# Nanobody variants against a Roseburia nucleotide pyrophosphohydrolase

The target is a nucleotide pyrophosphohydrolase from Roseburia: MQGKWVNLYNILKNIEEDFLDYQNRKNLLPIREQLNNIQEFAVWFLQKNPLGMDKEAFIQTKKEIIAILQDIVSAIEENDYVLMHDAITYGVMEYLKACNPELVEAE

The starting nanobody is: QLQLVESGGGLVQAGGSLRLSCTASGSVFGMGWFRQGPGKEREFVASIYRISGSTYYVDSVKGRFTISRDNAKNTLYLQMNSLKSEDTAVYYCAARDGFIIRRIDHWGKGTRVTVSS

A model of the two together, with the target as the first chain:
Amino acid sequence: MQGKWVNLYNILKNIEEDFLDYQNRKNLLPIREQLNNIQEFAVWFLQKNPLGMDKEAFIQTKKEIIAILQDIVSAIEENDYVLMHDAITYGVMEYLKACNPELVEAE
Amino acid sequence: QLQLVESGGGLVQAGGSLRLSCTASGSVFGMGWFRQGPGKEREFVASIYRISGSTYYVDSVKGRFTISRDNAKNTLYLQMNSLKSEDTAVYYCAARDGFIIRRIDHWGKGTRVTVSS
């Protein structure tokens, strides 16, 4: 379970690092291929409350995760690669780190 | 409306230390410190993400400044050690209640730090 999320983090990290290899930074296909995994992580996080948050903190966290997913959808609809990378790097990946603290120290 | 209240600024000798505090009236995605020196633009100093605890620092303060938080008090701290005259600035607490890191949604009024030689 946590190994699956470490793998997702590493995949997303590689996508963000490989972005410099593209002449056209509007290519969102690598992230689009991960959308099911991102959605699965978000659903798992919201169902399991893996950080053990109390009710009030979890309500705020639900709002944040929903807003991240909405930004991803908007980025796809508008082909907004800046918004997509912000949502991945500073949204999804921060939640993955929260569930797997070793990711902060491994680098 | 989110309120940010800074404290802890003052006059200190070079090499000295200060601790800045910022209390938020509600939960936020991320919090951080910016500063504006005399005749300069406001610049990023440090940030900490609520969910991960990840910290980020501008190079000029690495090893000297430490950002931390107390979630029970909704309070952000900046421990400033080995202060230099170039650290003289108004320090602003900043917070995001959204997800786009490049946009700061809320600013405090600032607290002045003066480092004398």
């Amino acid at each position: 379970m946590q190994g699956k999320w470490v793998n997702l983090y590493n995949i997303l990290k590689n996508i963000e690092e490989d972005f410099l290899d593209y002449q056209n930074r509007k290519n969102l296909l690598p992230i689009r291929e991960q959308l099911n995994n991102i959605q699965e992580f978000a659903v798992w996080f919201l169902q399991k409350n893996p950080l053990g948050m109390d009710k009030e903190a979890f309500i705020q966290t639900k709002k944040e995760i929903i807003a991240i997913l909405q930004d991803i959808v908007s980025a796809i609809e508008e082909n907004d690669y800046v918004l997509m990378h912000d949502a991945i790097t500073y949204g999804v990946m921060e939640y993955l780190k929260a569930c797997n603290p070793e990711l902060v120290e491994a680098e | 409306q989110l309120q940010l209240v800074e404290s802890g600024g003052g006059l200190v000798q070079a090499g000295g230390s200060l601790r800045l505090s910022c209390t938020a009236s509600g939960s936020v995605f991320g919090m951080g410190w910016f500063r504006q020196g005399p005749g300069k633009e406001r610049e990023f100093v440090a940030s900490i993400y609520r969910i991960s605890g990840s910290t980020y620092y501008v190079d000029s303060v690495k090893g000297r400044f430490t950002i931390s938080r107390d979630n029970a008090k909704n309070t952000l701290y900046l421990q400033m050690n080995s202060l230099k005259s170039e650290d003289t600035a108004v320090y602003y607490c900043a917070a995001r209640d959204g997800f786009i890191i490049r946009r700061i949604d809320h600013w405090g009024k600032g607290t002045r730090v003066t480092v004398s030689s």

Every structure here, and every verdict on whether binding rises, falls or holds, is computed rather than measured.

Problem: Binder Phe29 rests on target Glu64 and Tyr95, and binder Ile51 sits among target Leu51, Met53, Glu94 and Tyr95. What's the predicted binding outcome of Phe29 to Ile with Ile51 to Gln?

Solution: A reduction, so the starting design remains the current lead. No reliable pose emerges. Polar glutamine may suit that largely greasy patch poorly, but either mutation could be responsible.

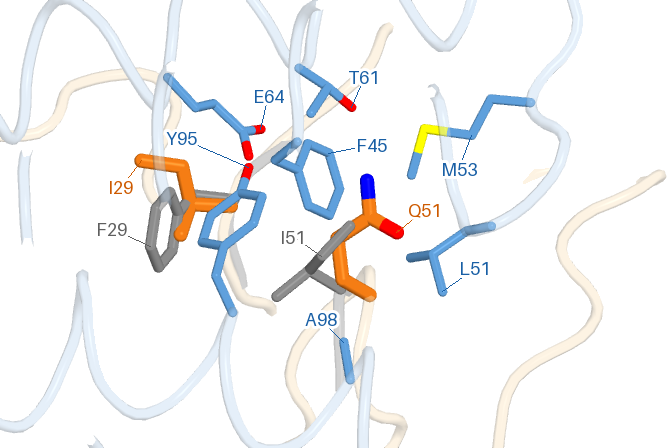
Ile51 to Gln and Phe29 to Ile laid onto the earlier pose, with old side chains gray, new ones orange and target residues, including Leu51, Glu64 and Tyr95, blue. In every panel, a dashed line is a polar contact in that particular model; the discussion ignores those that don't recur across predictions.

Problem: Binder Ser27 grazes target Gln60, while Ile51 occupies its greasy patch. Any predicted binding penalty from Ser27 to Arg with Ile51 to Leu?

Solution: Yes, a penalty, and the placement is uncertain. Leucine is still hydrophobic, so either its different branching or the added arginine may be the trouble.

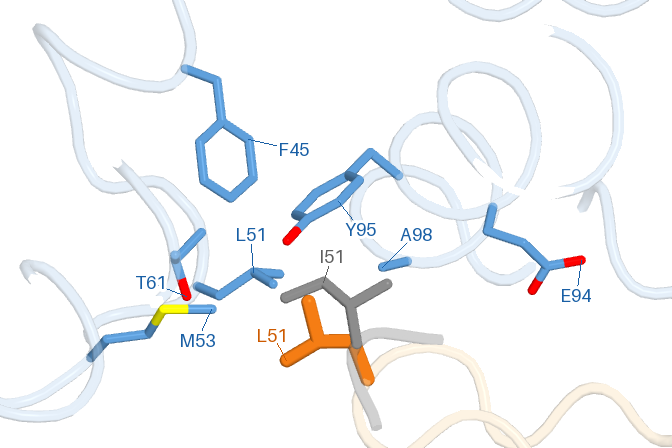
Ile51 to Leu near target Leu51, Met53 and Tyr95.

Problem: Binder Ile100 only brushes target Asp71, whereas Ile51 nestles against target Leu51 and Tyr95. Is Ile51 to Lys with Ile100 to Trp harmful or helpful?

Solution: Harmful, by prediction, with no dependable pose. A charge in hydrophobic surroundings is a plausible cause, though the bulky tryptophan may contribute.

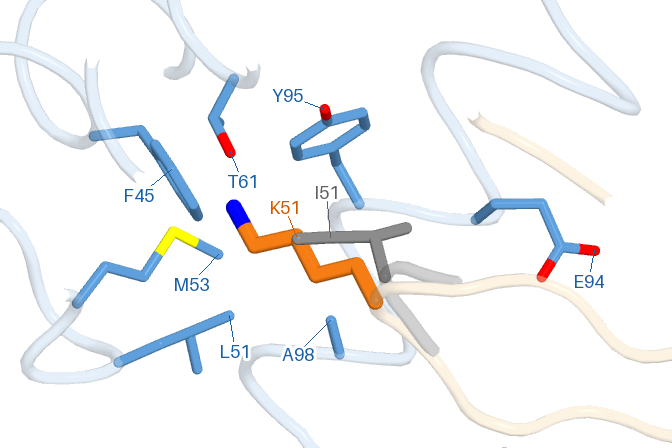
Ile51 to Lys laid onto the earlier pose, near target Leu51, Met53 and Tyr95.

Problem: Binder Arg102 forms a salt bridge with target Asp86. Would the Arg102 to His variant be preferred over the current lead?

Solution: No; neither is predicted to bind better, so the lead stays. Histidine hardly reaches Asp86, and binder Phe99 leaves target Ala67. The bridge seems dispensable in this setting.

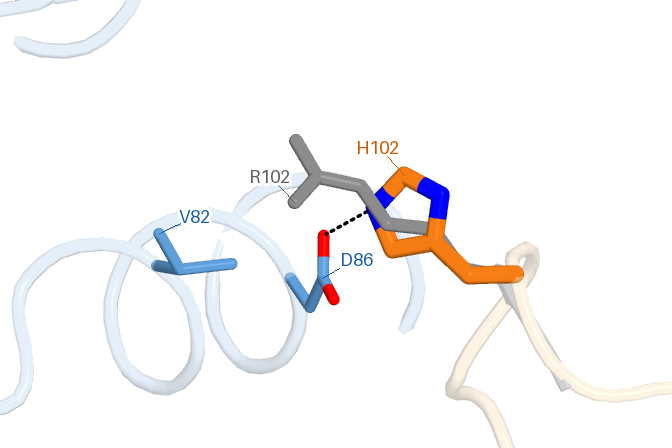
Arg102 to His near target Val82 and Asp86.

Problem: Binder Ile100 skims target Asp71, and binder Ile101 leans on target Tyr90. What's the computed outcome of Ile100 to Ser with Ile101 to Arg?

Solution: No meaningful shift, and neither is kept. Ser100 lightly touches target Leu83 and Asp86, and Arg101 just reaches Asp86. The contacts don't explain why losing the Tyr90 packing costs so little.

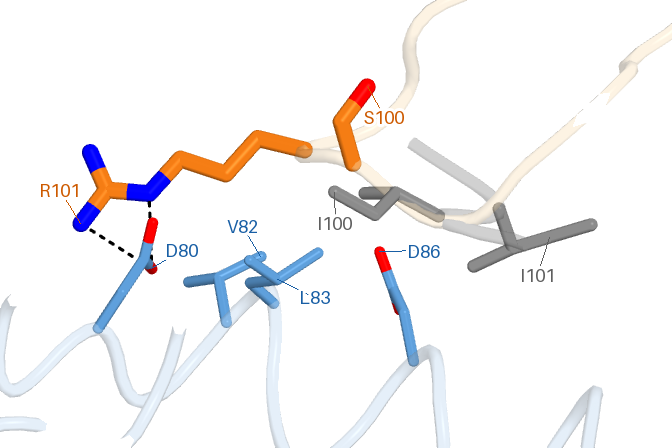
Ile100 to Ser and Ile101 to Arg near target Leu83 and Asp86, with the old binder laid onto the new pose.

Problem: Binder Tyr49 lies against target Tyr90 and Glu94, and Ile100 still skims target Asp71. Any predicted penalty from Tyr49 to Ile with Ile100 to Arg?

Solution: None; it's a bonus, and this variant becomes the current lead. Ile49 keeps only the Glu94 contact, while Arg100 forms a salt bridge with Asp71. Offering that acid a positive partner probably helps, although this step cannot separate the two mutations.

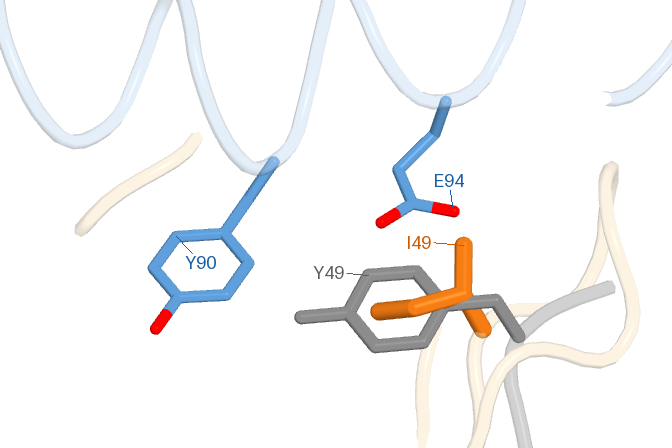
Tyr49 to Ile near target Tyr90 and Glu94.

Problem: In the new lead, binder Ile51 contacts target Leu51, Glu94 and Tyr95. Is Ile51 to Arg harmful or helpful?

Solution: Very harmful, the prediction says, and no trustworthy pose remains. This time the mutation stands alone. Despite the nearby glutamate, the site appears to want a compact hydrocarbon rather than a long, charged side chain.

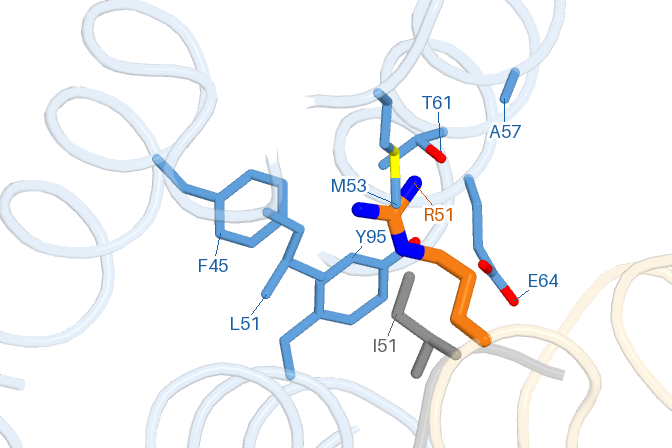
Ile51 to Arg laid onto the earlier pose, near target Leu51, Met53 and Tyr95.

Problem: Binder Phe29 now rests only on target Glu64. Would the Phe29 to Leu variant be preferred for engaging the target?

Solution: No; the two are expected to bind about equally, and Phe29 stays. Leucine also rests on Glu64, suggesting that this contact needs no aromatic ring.

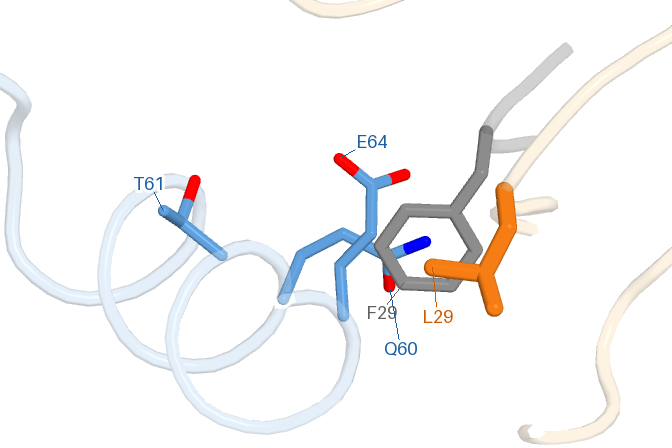
Phe29 to Leu near target Gln60, Thr61 and Glu64.

Problem: Binder Ser54 hydrogen-bonds to target Glu94 and Lys97, and binder Tyr56 bonds to Glu94 while lying against target Tyr90. What's the predicted outcome of Ser54 to Lys with Tyr56 to Trp?

Solution: A large reduction, without a credible pose. Both hydroxyls serving Glu94 disappear, and the new lysine might repel target Lys97, but each mutation's share is unknown.

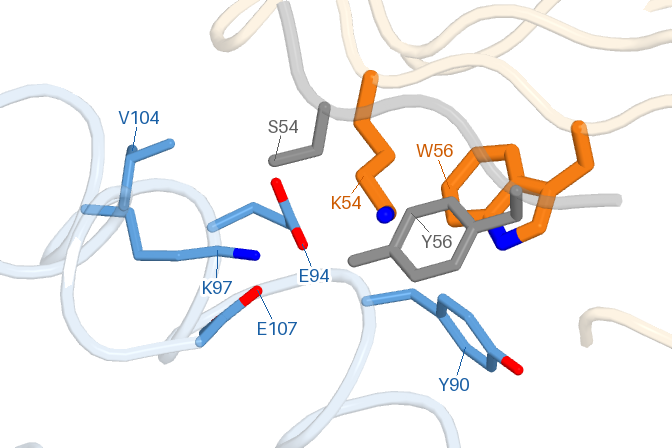
Ser54 to Lys and Tyr56 to Trp near target Tyr90, Glu94 and Lys97.

Problem: Binder Ile101 touches target Ile68, Asp86 and Tyr90, and its backbone bonds to Asp71. Binder Ile51 sits in its usual patch. Any modelled penalty from Ile51 to Arg with Ile101 to Tyr?

Solution: Yes, a heavy one, and the pose is unresolved. Arg51 is already very costly alone, so we learn only that tyrosine fails to rescue it.

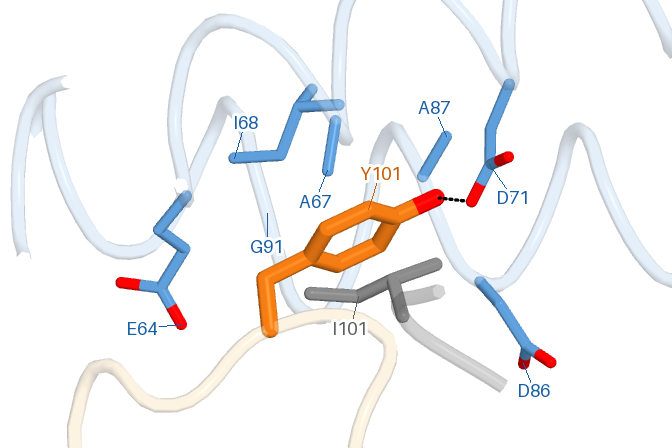
Ile101 to Tyr near target Ile68, Asp71 and Asp86.

Problem: Binder Val28 has no consistent target contact, and Ser54 bonds to target Glu94 and Lys97. Is Val28 to Ser with Ser54 to Asn harmful or helpful?

Solution: Helpful, by prediction, and both join the current lead. Ser28 grazes target Gln60 and Glu64, while Asn54 keeps only the Glu94 bond. Binder Phe29 picks up target Tyr90, and Phe99 picks up target Gly91. The loops may be settling more closely, though neither mutation can claim the credit alone.

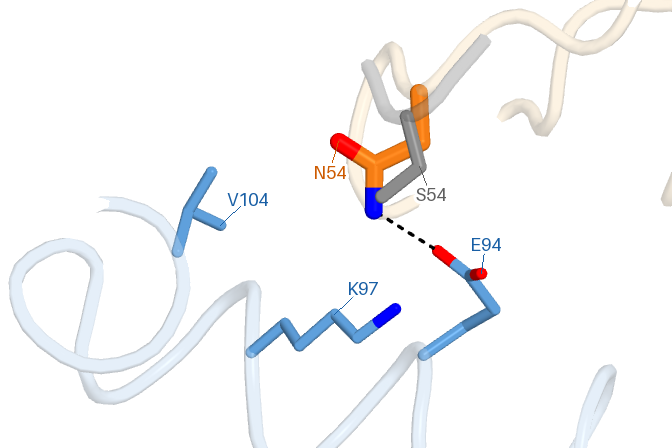
Ser54 to Asn near target Glu94, Lys97 and Val104.

Problem: Binder Phe99 lies across target Asp86, Ala87, Tyr90 and Gly91, with a backbone hydrogen bond to Asp71. Would the Phe99 to Pro variant be preferred over the current lead?

Solution: Yes, it is predicted to bind far better and takes the lead. Pro99 tucks against target Ile68, Asp71 and Ala87. Binder Phe29 reaches target Ile68, Arg100 regains its bridge to target Asp71, and the Ile101 backbone bonds to target Asp86. Proline restricts the backbone, so it may hold the loop in a shape that positions its neighbors well.

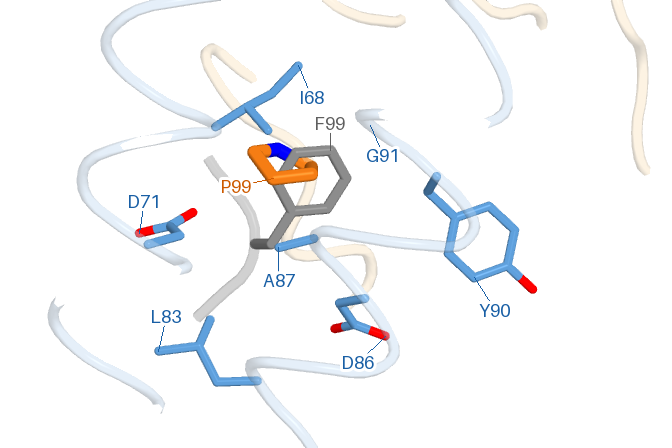
Phe99 to Pro near target Ile68, Asp71 and Ala87.

Problem: Binder Arg50 touches target Gln60, hydrogen-bonds to Thr61 and Tyr95, and forms a salt bridge with Glu64. Binder Tyr56 engages target Tyr90 and Glu94. What's the computed outcome of Arg50 to Tyr with Tyr56 to Arg?

Solution: A steep reduction. Tyr50 merely skims target Ala57, Thr61 and Glu64, and Arg56 keeps Tyr90 but loses the Glu94 bond. Binder Phe29 gains a backbone bond to target Glu64, but binder Ile101 and Arg102 lose their bonds to target Asp86. Together, the broken polar links probably explain the drop.

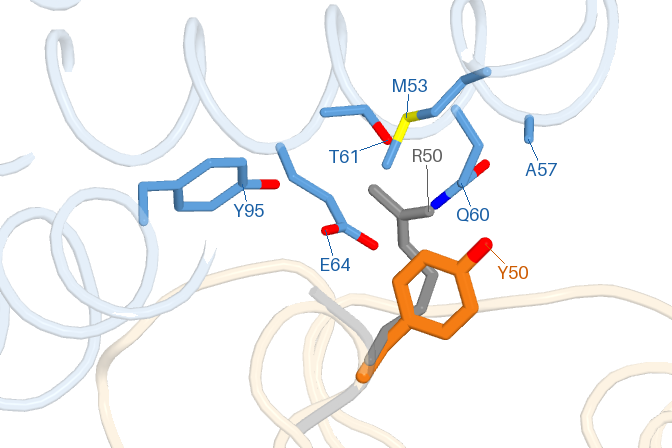
Arg50 to Tyr near target Thr61, Glu64 and Tyr95.

Problem: Binder Ser52 hydrogen-bonds to target Glu94, and Arg100 pairs with target Asp71 while resting on Leu83. Any expected penalty from Ser52 to Gly with Arg100 to Tyr?

Solution: Yes, a large one. Gly52 only brushes target Ala98, Tyr100 lies on target Leu83 and Asp86, and binder Pro99 leaves Asp71. Two target acids each lose a polar partner, and either loss could matter.

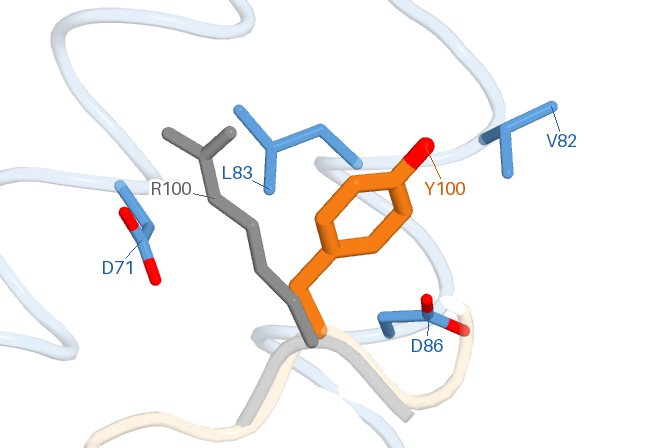
Arg100 to Tyr near target Asp71, Leu83 and Asp86.

Problem: In the lead, binder Arg100 still spans target Asp71 and Leu83. Is Arg100 to Leu harmful or helpful?

Solution: Very harmful, as modelled. Leucine finds packing on target Leu83 and Asp86 but cannot form the salt bridge. This lone mutation suggests that packing is no substitute for the charge pair with Asp71.

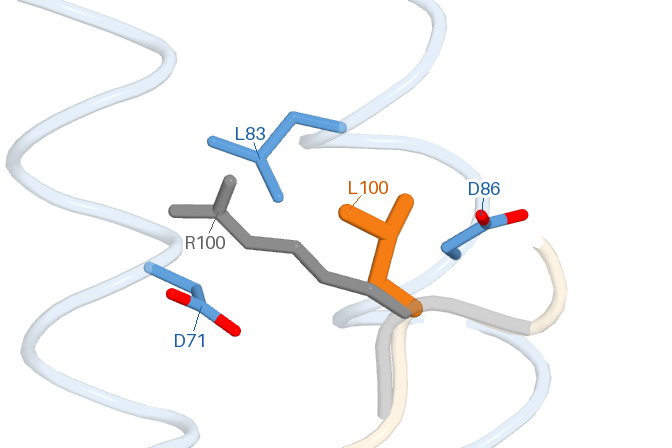
Arg100 to Leu near target Asp71, Leu83 and Asp86.

Problem: Binder Arg50 ties together target Gln60, Thr61, Glu64 and Tyr95. Would the Arg50 to Lys variant be preferred?

Solution: No, the current lead is predicted to bind far better. Lysine keeps the Glu64 salt bridge but loses both hydrogen bonds. Binder Ser27, Pro99 and Ile101 also lose links to target Gln60, Asp71 and Asp86, respectively. Charge alone seems insufficient where arginine's broad, flat head can bond in several directions.

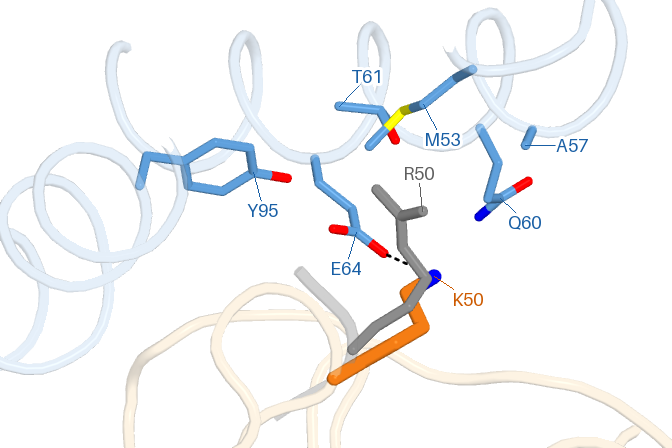
Arg50 to Lys near target Thr61, Glu64 and Tyr95.

The best design overall ranks far above the start and carries Val28 to Ser, Tyr49 to Ile, Ser54 to Asn, Phe99 to Pro and Ile100 to Arg: QLQLVESGGGLVQAGGSLRLSCTASGSSFGMGWFRQGPGKEREFVASIIRISGNTYYVDSVKGRFTISRDNAKNTLYLQMNSLKSEDTAVYYCAARDGPRIRRIDHWGKGTRVTVSS

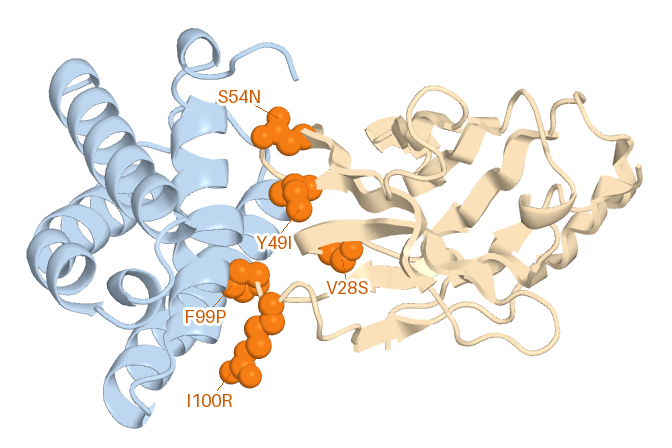
The final complex, with the target pale blue, the binder pale orange and side chains that differ from the start as orange spheres.

The predictions favor a binder that gives the acids on this target's helices well-matched partners. That means Arg50 for target Glu64 and the nearby Thr61 and Tyr95, and Arg100 for target Asp71. It probably also means hydrogen-bonding side chains at binder positions 52, 54 and 56 around target Glu94, though these are changed only in pairs of mutations. Hydrophobic Ile51 suits the patch at target Leu51 and Tyr95, and Pro99 suits the surface at target Ile68 and Ala87.

Binder positions 29 and 102 look more forgiving, accepting leucine and histidine in earlier leads. The predictions argue against charged or polar residues at 51, against replacing Arg50 even with lysine, against trading Arg100 for a hydrophobic side chain, and against combining lysine at 54 with tryptophan at 56.